# Swapping side chains on a minibinder for an NTF2 family protein

The starting design was a 76-residue minibinder set against a nuclear transport factor 2 (NTF2) family protein from Paracoccaceae. Its first and third helices lay across the target's strands, and a short strand near its C-terminus paired with one of them.

Target sequence: MQYSEVIAQMKRRADCLLRGDLDNLVKEYVFPFPVDLLSTRLVVCNPEDGRAMLDLQRKSLIERGVTTLHPEVTAIDLPRTGRLRIWVDWHEMAPTQDAVRVSSAVYYCSVHGGQLKFEMINYVRLSMPEMQPQFAALALSA

Starting binder: DEELVEAFIRLFKLFIWYLSLINDDNDEAEELVDLVDEMLEEDLSDEAIRRLFRLIMRRAFELLESPDDDDRIKFK

Modelled complex:
């Protein structure tokens, strides 16, 4: 997959998240889905739990007044046998805040039909680390 | 529980696959395979299996975050 296609998919995911189109987001995950949230490691076992986790993330963004979620793809591993890693900084932009909060994640992806499918996520930086217990309640923690 | 063990094996194979893509010579990944094989031969409770999976997953993510990565294309 080309860089421009990666960026386009991540931008579409940001829009889907903020408007609550969670079913289309969940289709792009492969389950069971491991997530490293720095202090907690989780496995999201099924699409229903994945949807709940995305909805929790969405509600947190809305509660903080975030109106734009901008993905910056900072690095990509070279594609090998249909799999790659993508480094993304998520910039959370809220009109009421002077500083932009950032989450940084590494996505482990496979490519199917010109689209990324996300197989694992490793968060390197969390914009809202206090939300980790709520996410852990929705998934098998490690 | 067979369903729990099957999910663990699938996730473990996924970790090993990604480790092989990042690092061709991965003695630590081979050690993880041996450890999993030994644990699967034991009659473990569901709680023990979950605890072991948590430990293995922690170690696997640590190995995936290796700083030596010459294949990364950076966009700064």
């Amino acid at each position: 997959m080309q860089y421009s296609e990666v960026i386009a998919q991540m931008k579409r995911r940001a829009d889907c998240l903020l408007r609550g189109d969670l079913d289309n987001l969940v289709k792009e995950y492969v389950f069971p889905f491991p997530v490293d949230l720095l202090s907690t490691r989780l496995v999201v076992c099924n699409p229903e739990d994945g949807r709940a986790m995305l909805d929790l993330q969405r509600k947190s963004l809305i509660e903080r007044g975030v109106t734009t979620l901008h993905p910056e793809v900072t690095a990509i591993d070279l594609p090998r046998t249909g799999r790659l890693r993508i480094w993304v900084d998520w910039h959370e932009m809220a009109p009421t805040q002077d500083a932009v909060r950032v989450s940084s994640a590494v996505y482990y992806c496979s490519v199917h039909g010109g689209q990324l499918k996300f197989e694992m996520i490793n968060y390197v930086r969390l914009s809202m680390p206090e939300m980790q217990p709520q996410f852990a309640a929705l998934a098998l923690s490690a | 529980d067979e369903e729990l063990v099957e999910a663990f094996i699938r996730l473990f194979k996924l970790f090993i696959w990604y480790l092989s893509l990042i690092n061709d010579d991965n003695d630590e990944a081979e050690e993880l395979v041996d450890l999993v094989d030994e644990m699967l031969e034991e009659d473990l409770s569901d709680e023990a299996i979950r605890r072991l999976f948590r430990l293995i997953m922690r170690r696997a993510f640590e190995l995936l975050e290796s700083p030596d990565d010459d294949d990364r294309i950076k966009f700064k």

All structures and binding outcomes here were computed, not measured. Each variant was built on the incumbent, the best design so far, and compared with it.

## F61E and E65D

In the binder's third helix, Phe61 lay against target Pro34, Asp36 and Asn122, while Glu65 hydrogen-bonded to Asn122. Carrying F61E and E65D, the binder was predicted to bind less readily. No reliable pose emerged. Another acid near target Asp36 may have been unwelcome, but neither swap was isolated.

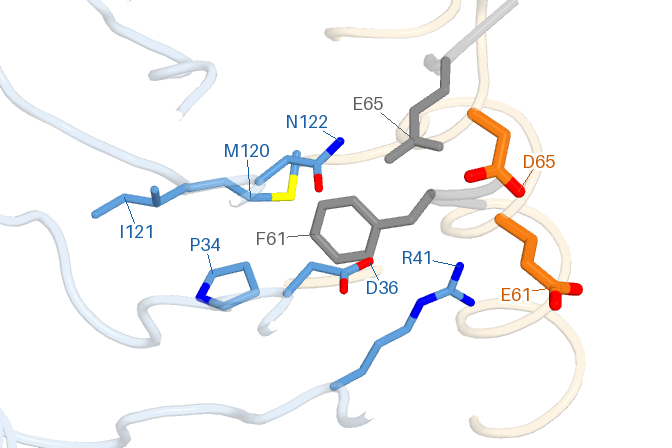
F61E and E65D near target Pro34, Asp36 and Asn122, with old side chains gray, new ones orange and target residues blue. Dashes in these pictures mark polar contacts in a single prediction; a bond that most other predictions lack is treated as absent in the text.

## F15Y

Binder Phe15, in the first helix, touched target Pro34 and Met120. Against the incumbent, F15Y lowered predicted affinity. The model could not place the binder with confidence; perhaps this nonpolar patch offered the hydroxyl no partner.

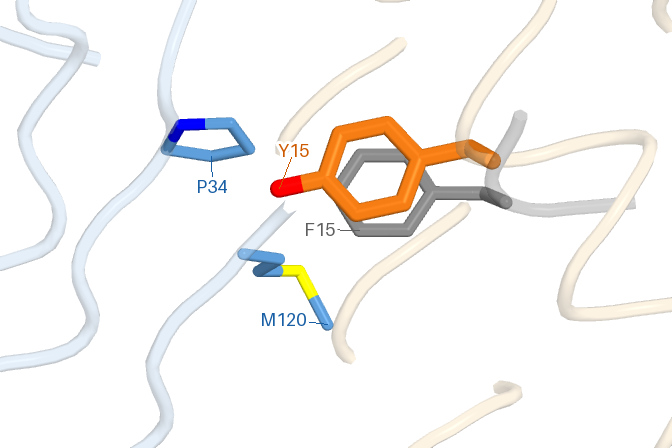
F15Y beside target Pro34 and Met120.

## Y18M

One turn along, binder Tyr18 contacted target Arg83, Tyr108 and Met120 and hydrogen-bonded to Glu119 and the Cys109 backbone. What Y18M did to modelled binding was improve it, making this the incumbent. Methionine kept only target Tyr108 and Met120, while the pose shifted and binder Ala7 and Arg10 reached target Pro32 and Phe31, respectively. The new seating may have outweighed the lost hydrogen bonds.

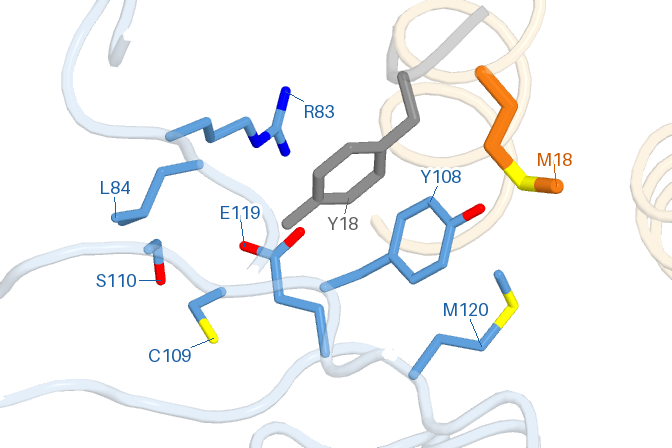
Y18M among target Arg83, Tyr108, Glu119 and Met120.

## R72K and I73E

On the binder's strand, Arg72 touched target Ala75 and Trp87; Ile73 paired backbones with target Ile76 and leaned on Leu78. With R72K and I73E, the binder likely ranked far below the incumbent, and its pose was unresolved. Charge beside target Leu78 was a plausible cause, though the lysine could have contributed.

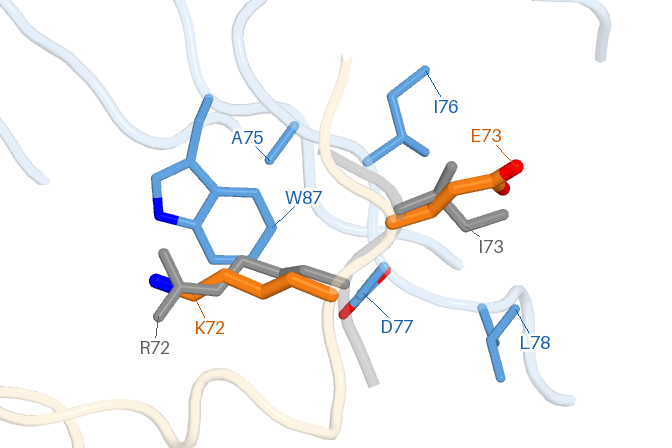
R72K and I73E near target Ala75, Ile76, Leu78 and Trp87.

## I73A and F75M

Binder Ile73 anchored the strand alongside Phe75, which paired backbones with target Thr74 and also touched Tyr3, Ala75 and Ile76. Together, I73A and F75M seemed to hurt predicted binding badly. No dependable pose was found, possibly because the strand needed those bulky, strand-favoring side chains.

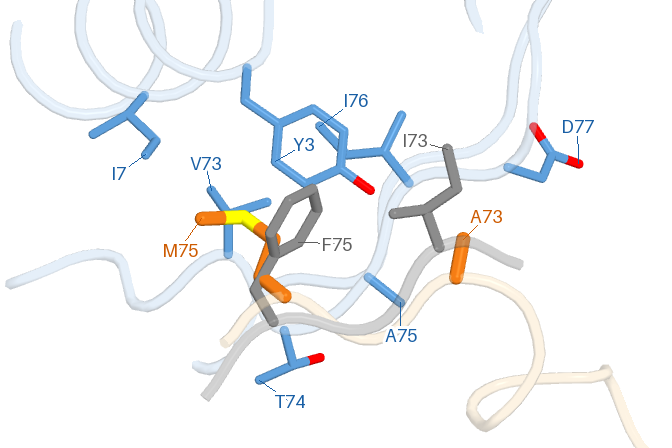
I73A and F75M near target Tyr3, Thr74 and Ile76.

## F75M

Here only binder Phe75 changed, at its site by target Tyr3 and Thr74 through Ile76. The computed outcome was a decline in binding. Methionine kept the same partners and backbone pairing, so the ring may simply have fitted more snugly. The steeper fall of the double swap suggested that binder Ile73 mattered too.

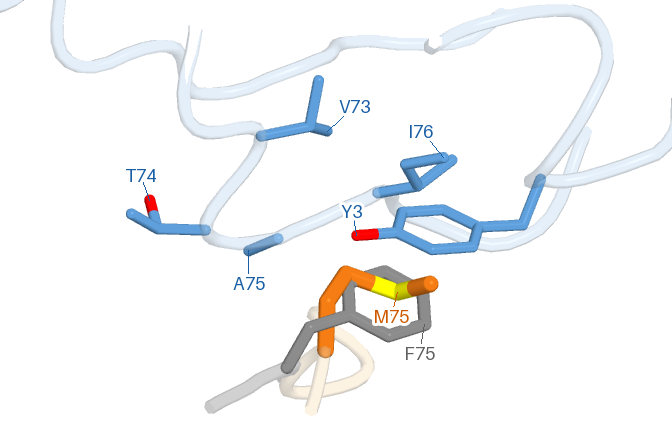
F75M against target Tyr3, Thr74, Ala75 and Ile76.

## A7I and M18W

In the first helix, binder Ala7 touched target Pro32, and Met18 touched target Tyr108 and Met120. Given A7I and M18W, the binder was expected to bind more readily, and it became the incumbent. The pose shifted, and isoleucine added target Cys45. Tryptophan spread across target Arg83, Leu84, Arg85, Tyr108, Cys109 and Met120 and hydrogen-bonded to Glu119. Fuller packing probably helped, but neither swap could be credited alone.

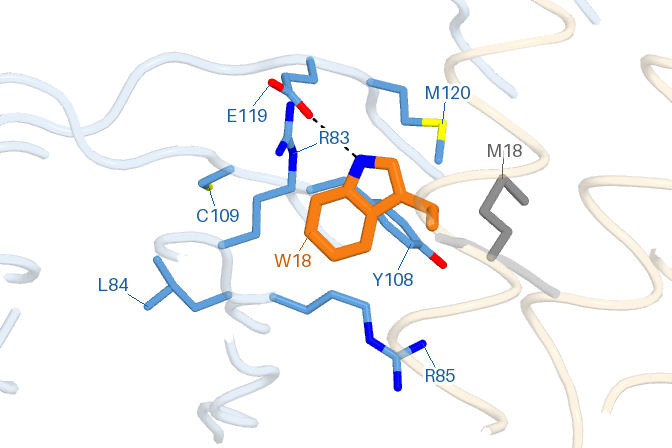
M18W among target Arg83, Arg85, Tyr108 and Glu119.

## I7T and L14Y

Binder Ile7 rested on target Pro32 and Cys45, and Leu14 on target Pro34 and Glu119. Relative to the incumbent, I7T with L14Y sharply lowered predicted affinity. Threonine lost target Cys45, and tyrosine traded both of leucine's partners for target Val30. Either loss might have loosened the first helix.

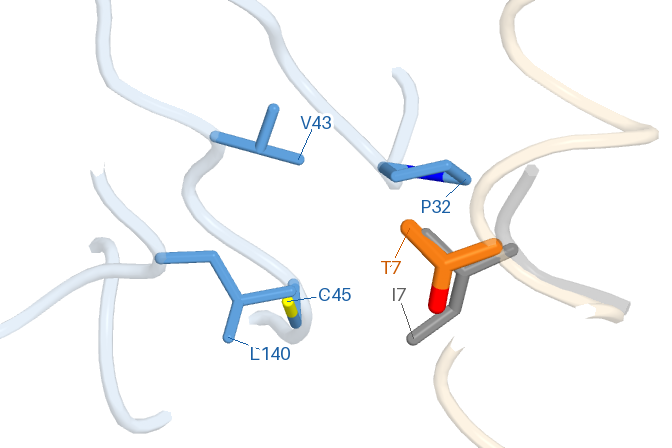
I7T near target Pro32 and Cys45.

## D24W and F61N

Binder Asp24, in a loop, only grazed target Arg80, whereas Phe61 covered target Pro34, Asp36, Met120 and Asn122. What this variant did to computed binding was reduce it greatly. Tryptophan found no lasting partner, and asparagine merely brushed target Asp36, Arg41 and Asn122. Lost packing at position 61 was the likelier cause, though the swaps were not separated.

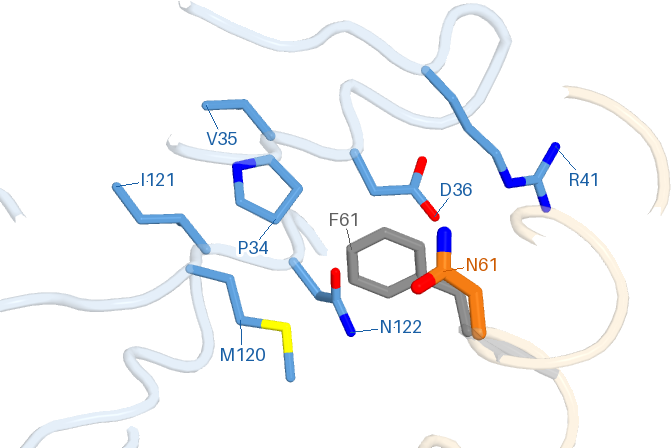
F61N near target Pro34, Asp36, Arg41 and Asn122.

## L14F

Binder Leu14 sat against target Pro34 and Glu119. With L14F, the design likely ranked far below the incumbent as a binder. Like tyrosine before it, phenylalanine contacted target Val30 instead, suggesting that an aromatic ring did not fit leucine's niche.

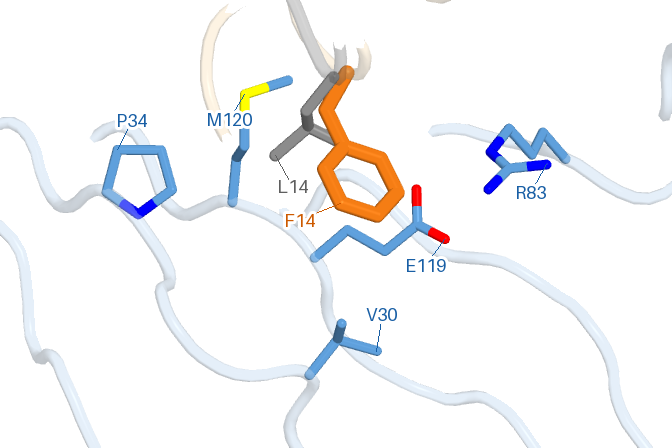
L14F near target Val30, Pro34 and Glu119.

## L64D

In the third helix, binder Leu64 touched target Tyr108 and Met120, and its backbone hydrogen-bonded to target Arg85. L64D seemed to hurt modelled binding. Aspartate only skimmed Arg85, and binder Phe15 lost its hold on target Pro34 and Met120. A short, charged side chain probably disrupted this nonpolar cluster.

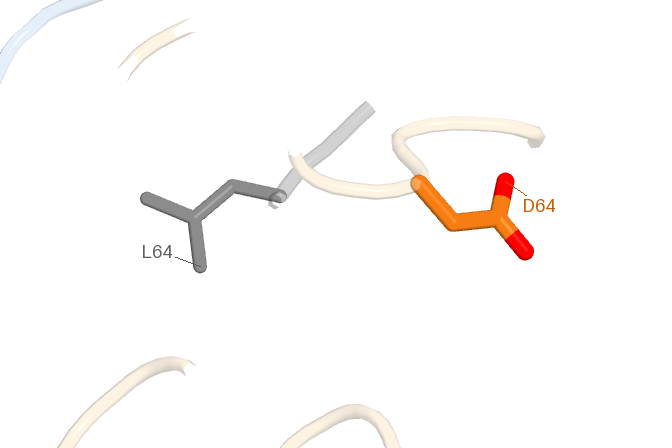
L64D, with the old binder laid onto the new pose and no target residue near enough to draw.

## F61I

Binder Phe61, lying over target Pro34, Asp36, Met120 and Asn122, was now swapped alone. The predicted outcome was a large improvement, and this variant became the incumbent. Isoleucine kept only target Asp36 and Asn122, while binder Phe8 gained target Leu140, Arg10 bonded to the target's Phe31 backbone, and Ile22 reached target Arg80. With other contacts also lost, the gain had no clear explanation; a compact hydrophobe may have let the helices settle better.

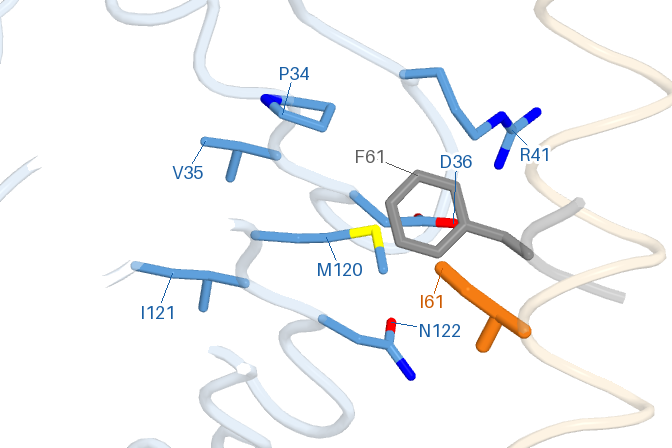
F61I near target Pro34, Asp36, Met120 and Asn122.

## I22F

Late in the first helix, binder Ile22 touched target Arg80 and Arg85. Bearing I22F, the binder was predicted to bind about as before, so the incumbent stayed. The ring added target Asp77 and Arg83, but binder Leu21 lost target Arg80, and these changes may have offset each other.

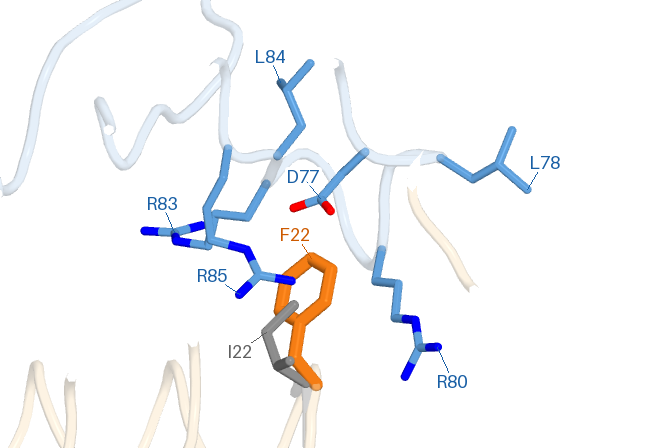
I22F among target Asp77, Arg80, Arg83 and Arg85.

## L11T and R72Y

Binder Leu11 nestled against target Pro32, Pro34 and Val43, and Arg72 against target Trp87. With the incumbent as baseline, L11T and R72Y greatly lowered expected affinity. Threonine retained only target Pro34, whereas tyrosine kept Trp87 and added Ala75. That pointed to thinner packing at position 11, without proving it.

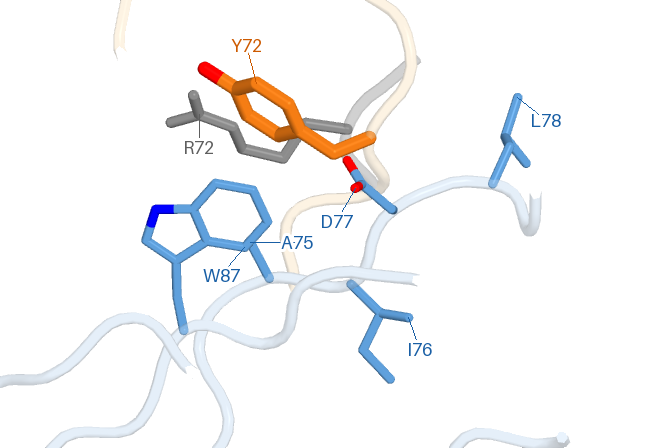
R72Y beside target Ala75 and Trp87.

## E65R

Binder Glu65 touched target Val106 and hydrogen-bonded to Tyr108 and Asn122. What E65R did to predicted binding was reduce it sharply. Arginine instead formed a salt bridge with target Asp36 and a hydrogen bond to the Tyr123 backbone. These apparently could not replace glutamate's interactions, a reminder that an attractive charge pair can come at a price.

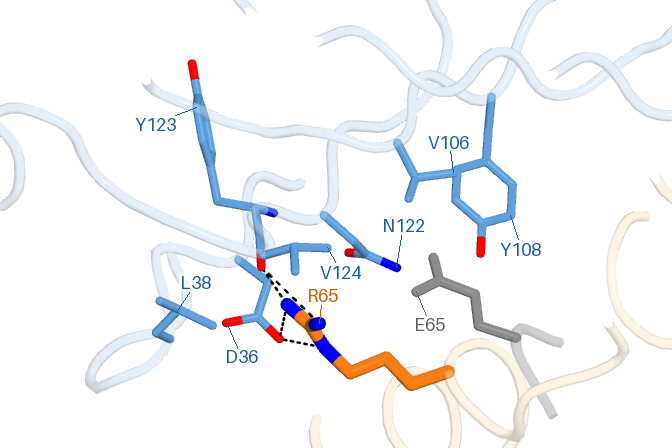
E65R near target Asp36, Tyr108, Asn122 and Tyr123.

## R10E

In the first helix, binder Arg10 touched target Pro32 and hydrogen-bonded to the Phe31 backbone. With R10E, the binder likely ranked below the incumbent. Glutamate kept Pro32 but lost the hydrogen bond, presumably because a carboxylate cannot donate one to a backbone carbonyl.

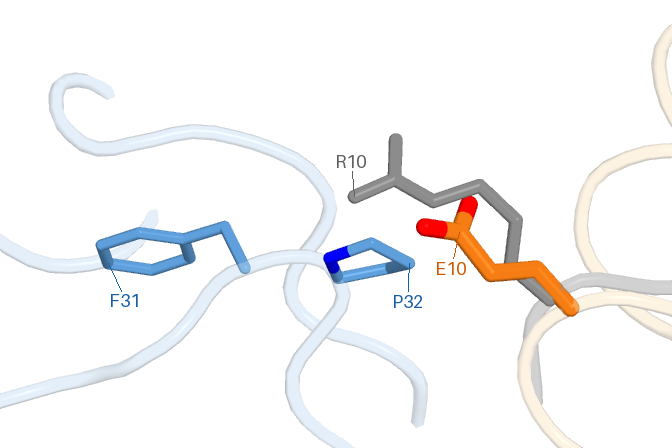
R10E beside target Phe31 and Pro32.

## The final design and what the target favored

The best design was the F61I variant, carrying A7I, Y18W and F61I relative to the start. Its predicted binding was far better than the starting design's, and its interface was modelled with confidence.

Final binder: DEELVEIFIRLFKLFIWWLSLINDDNDEAEELVDLVDEMLEEDLSDEAIRRLFRLIMRRAIELLESPDDDDRIKFK

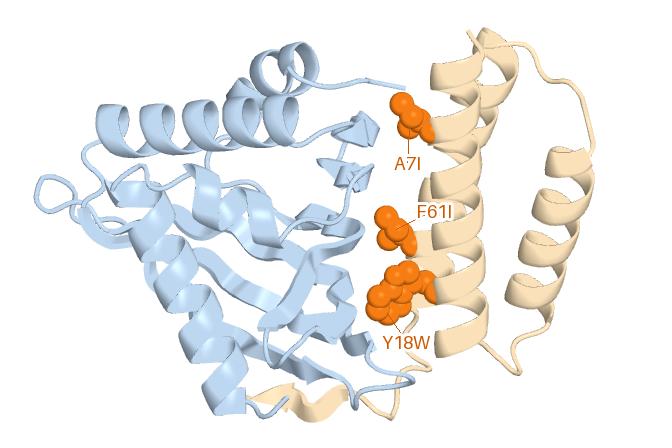
The final complex, with the target pale blue, the binder pale orange and side chains that differ from the start as orange spheres.

The predictions favored a largely nonpolar first helix. Binder Ile7, Leu11 and Leu14 covered the target surface around Pro32 and Pro34, Phe15 met target Met120, and Trp18 filled the site by target Arg83 and Tyr108. The evidence for Ile7, Leu11 and Trp18 came from paired swaps. Position 22 accepted isoleucine or phenylalanine.

Elsewhere on the binder, the predictions favored compact isoleucine at 61, leucine at 64, and bulky hydrophobes at 73 and 75 on the paired strand. They also favored a hydrogen-bond donor at 10 for the target's Phe31 backbone, and glutamate at 65 for target Tyr108 and Asn122.

The computed results argued against aromatic rings at binder position 14, a hydroxyl at 15, aspartate at 64 and charge reversal at 10 or 65. More tentatively, they disfavored polar side chains at 7, 11, 61 and 73.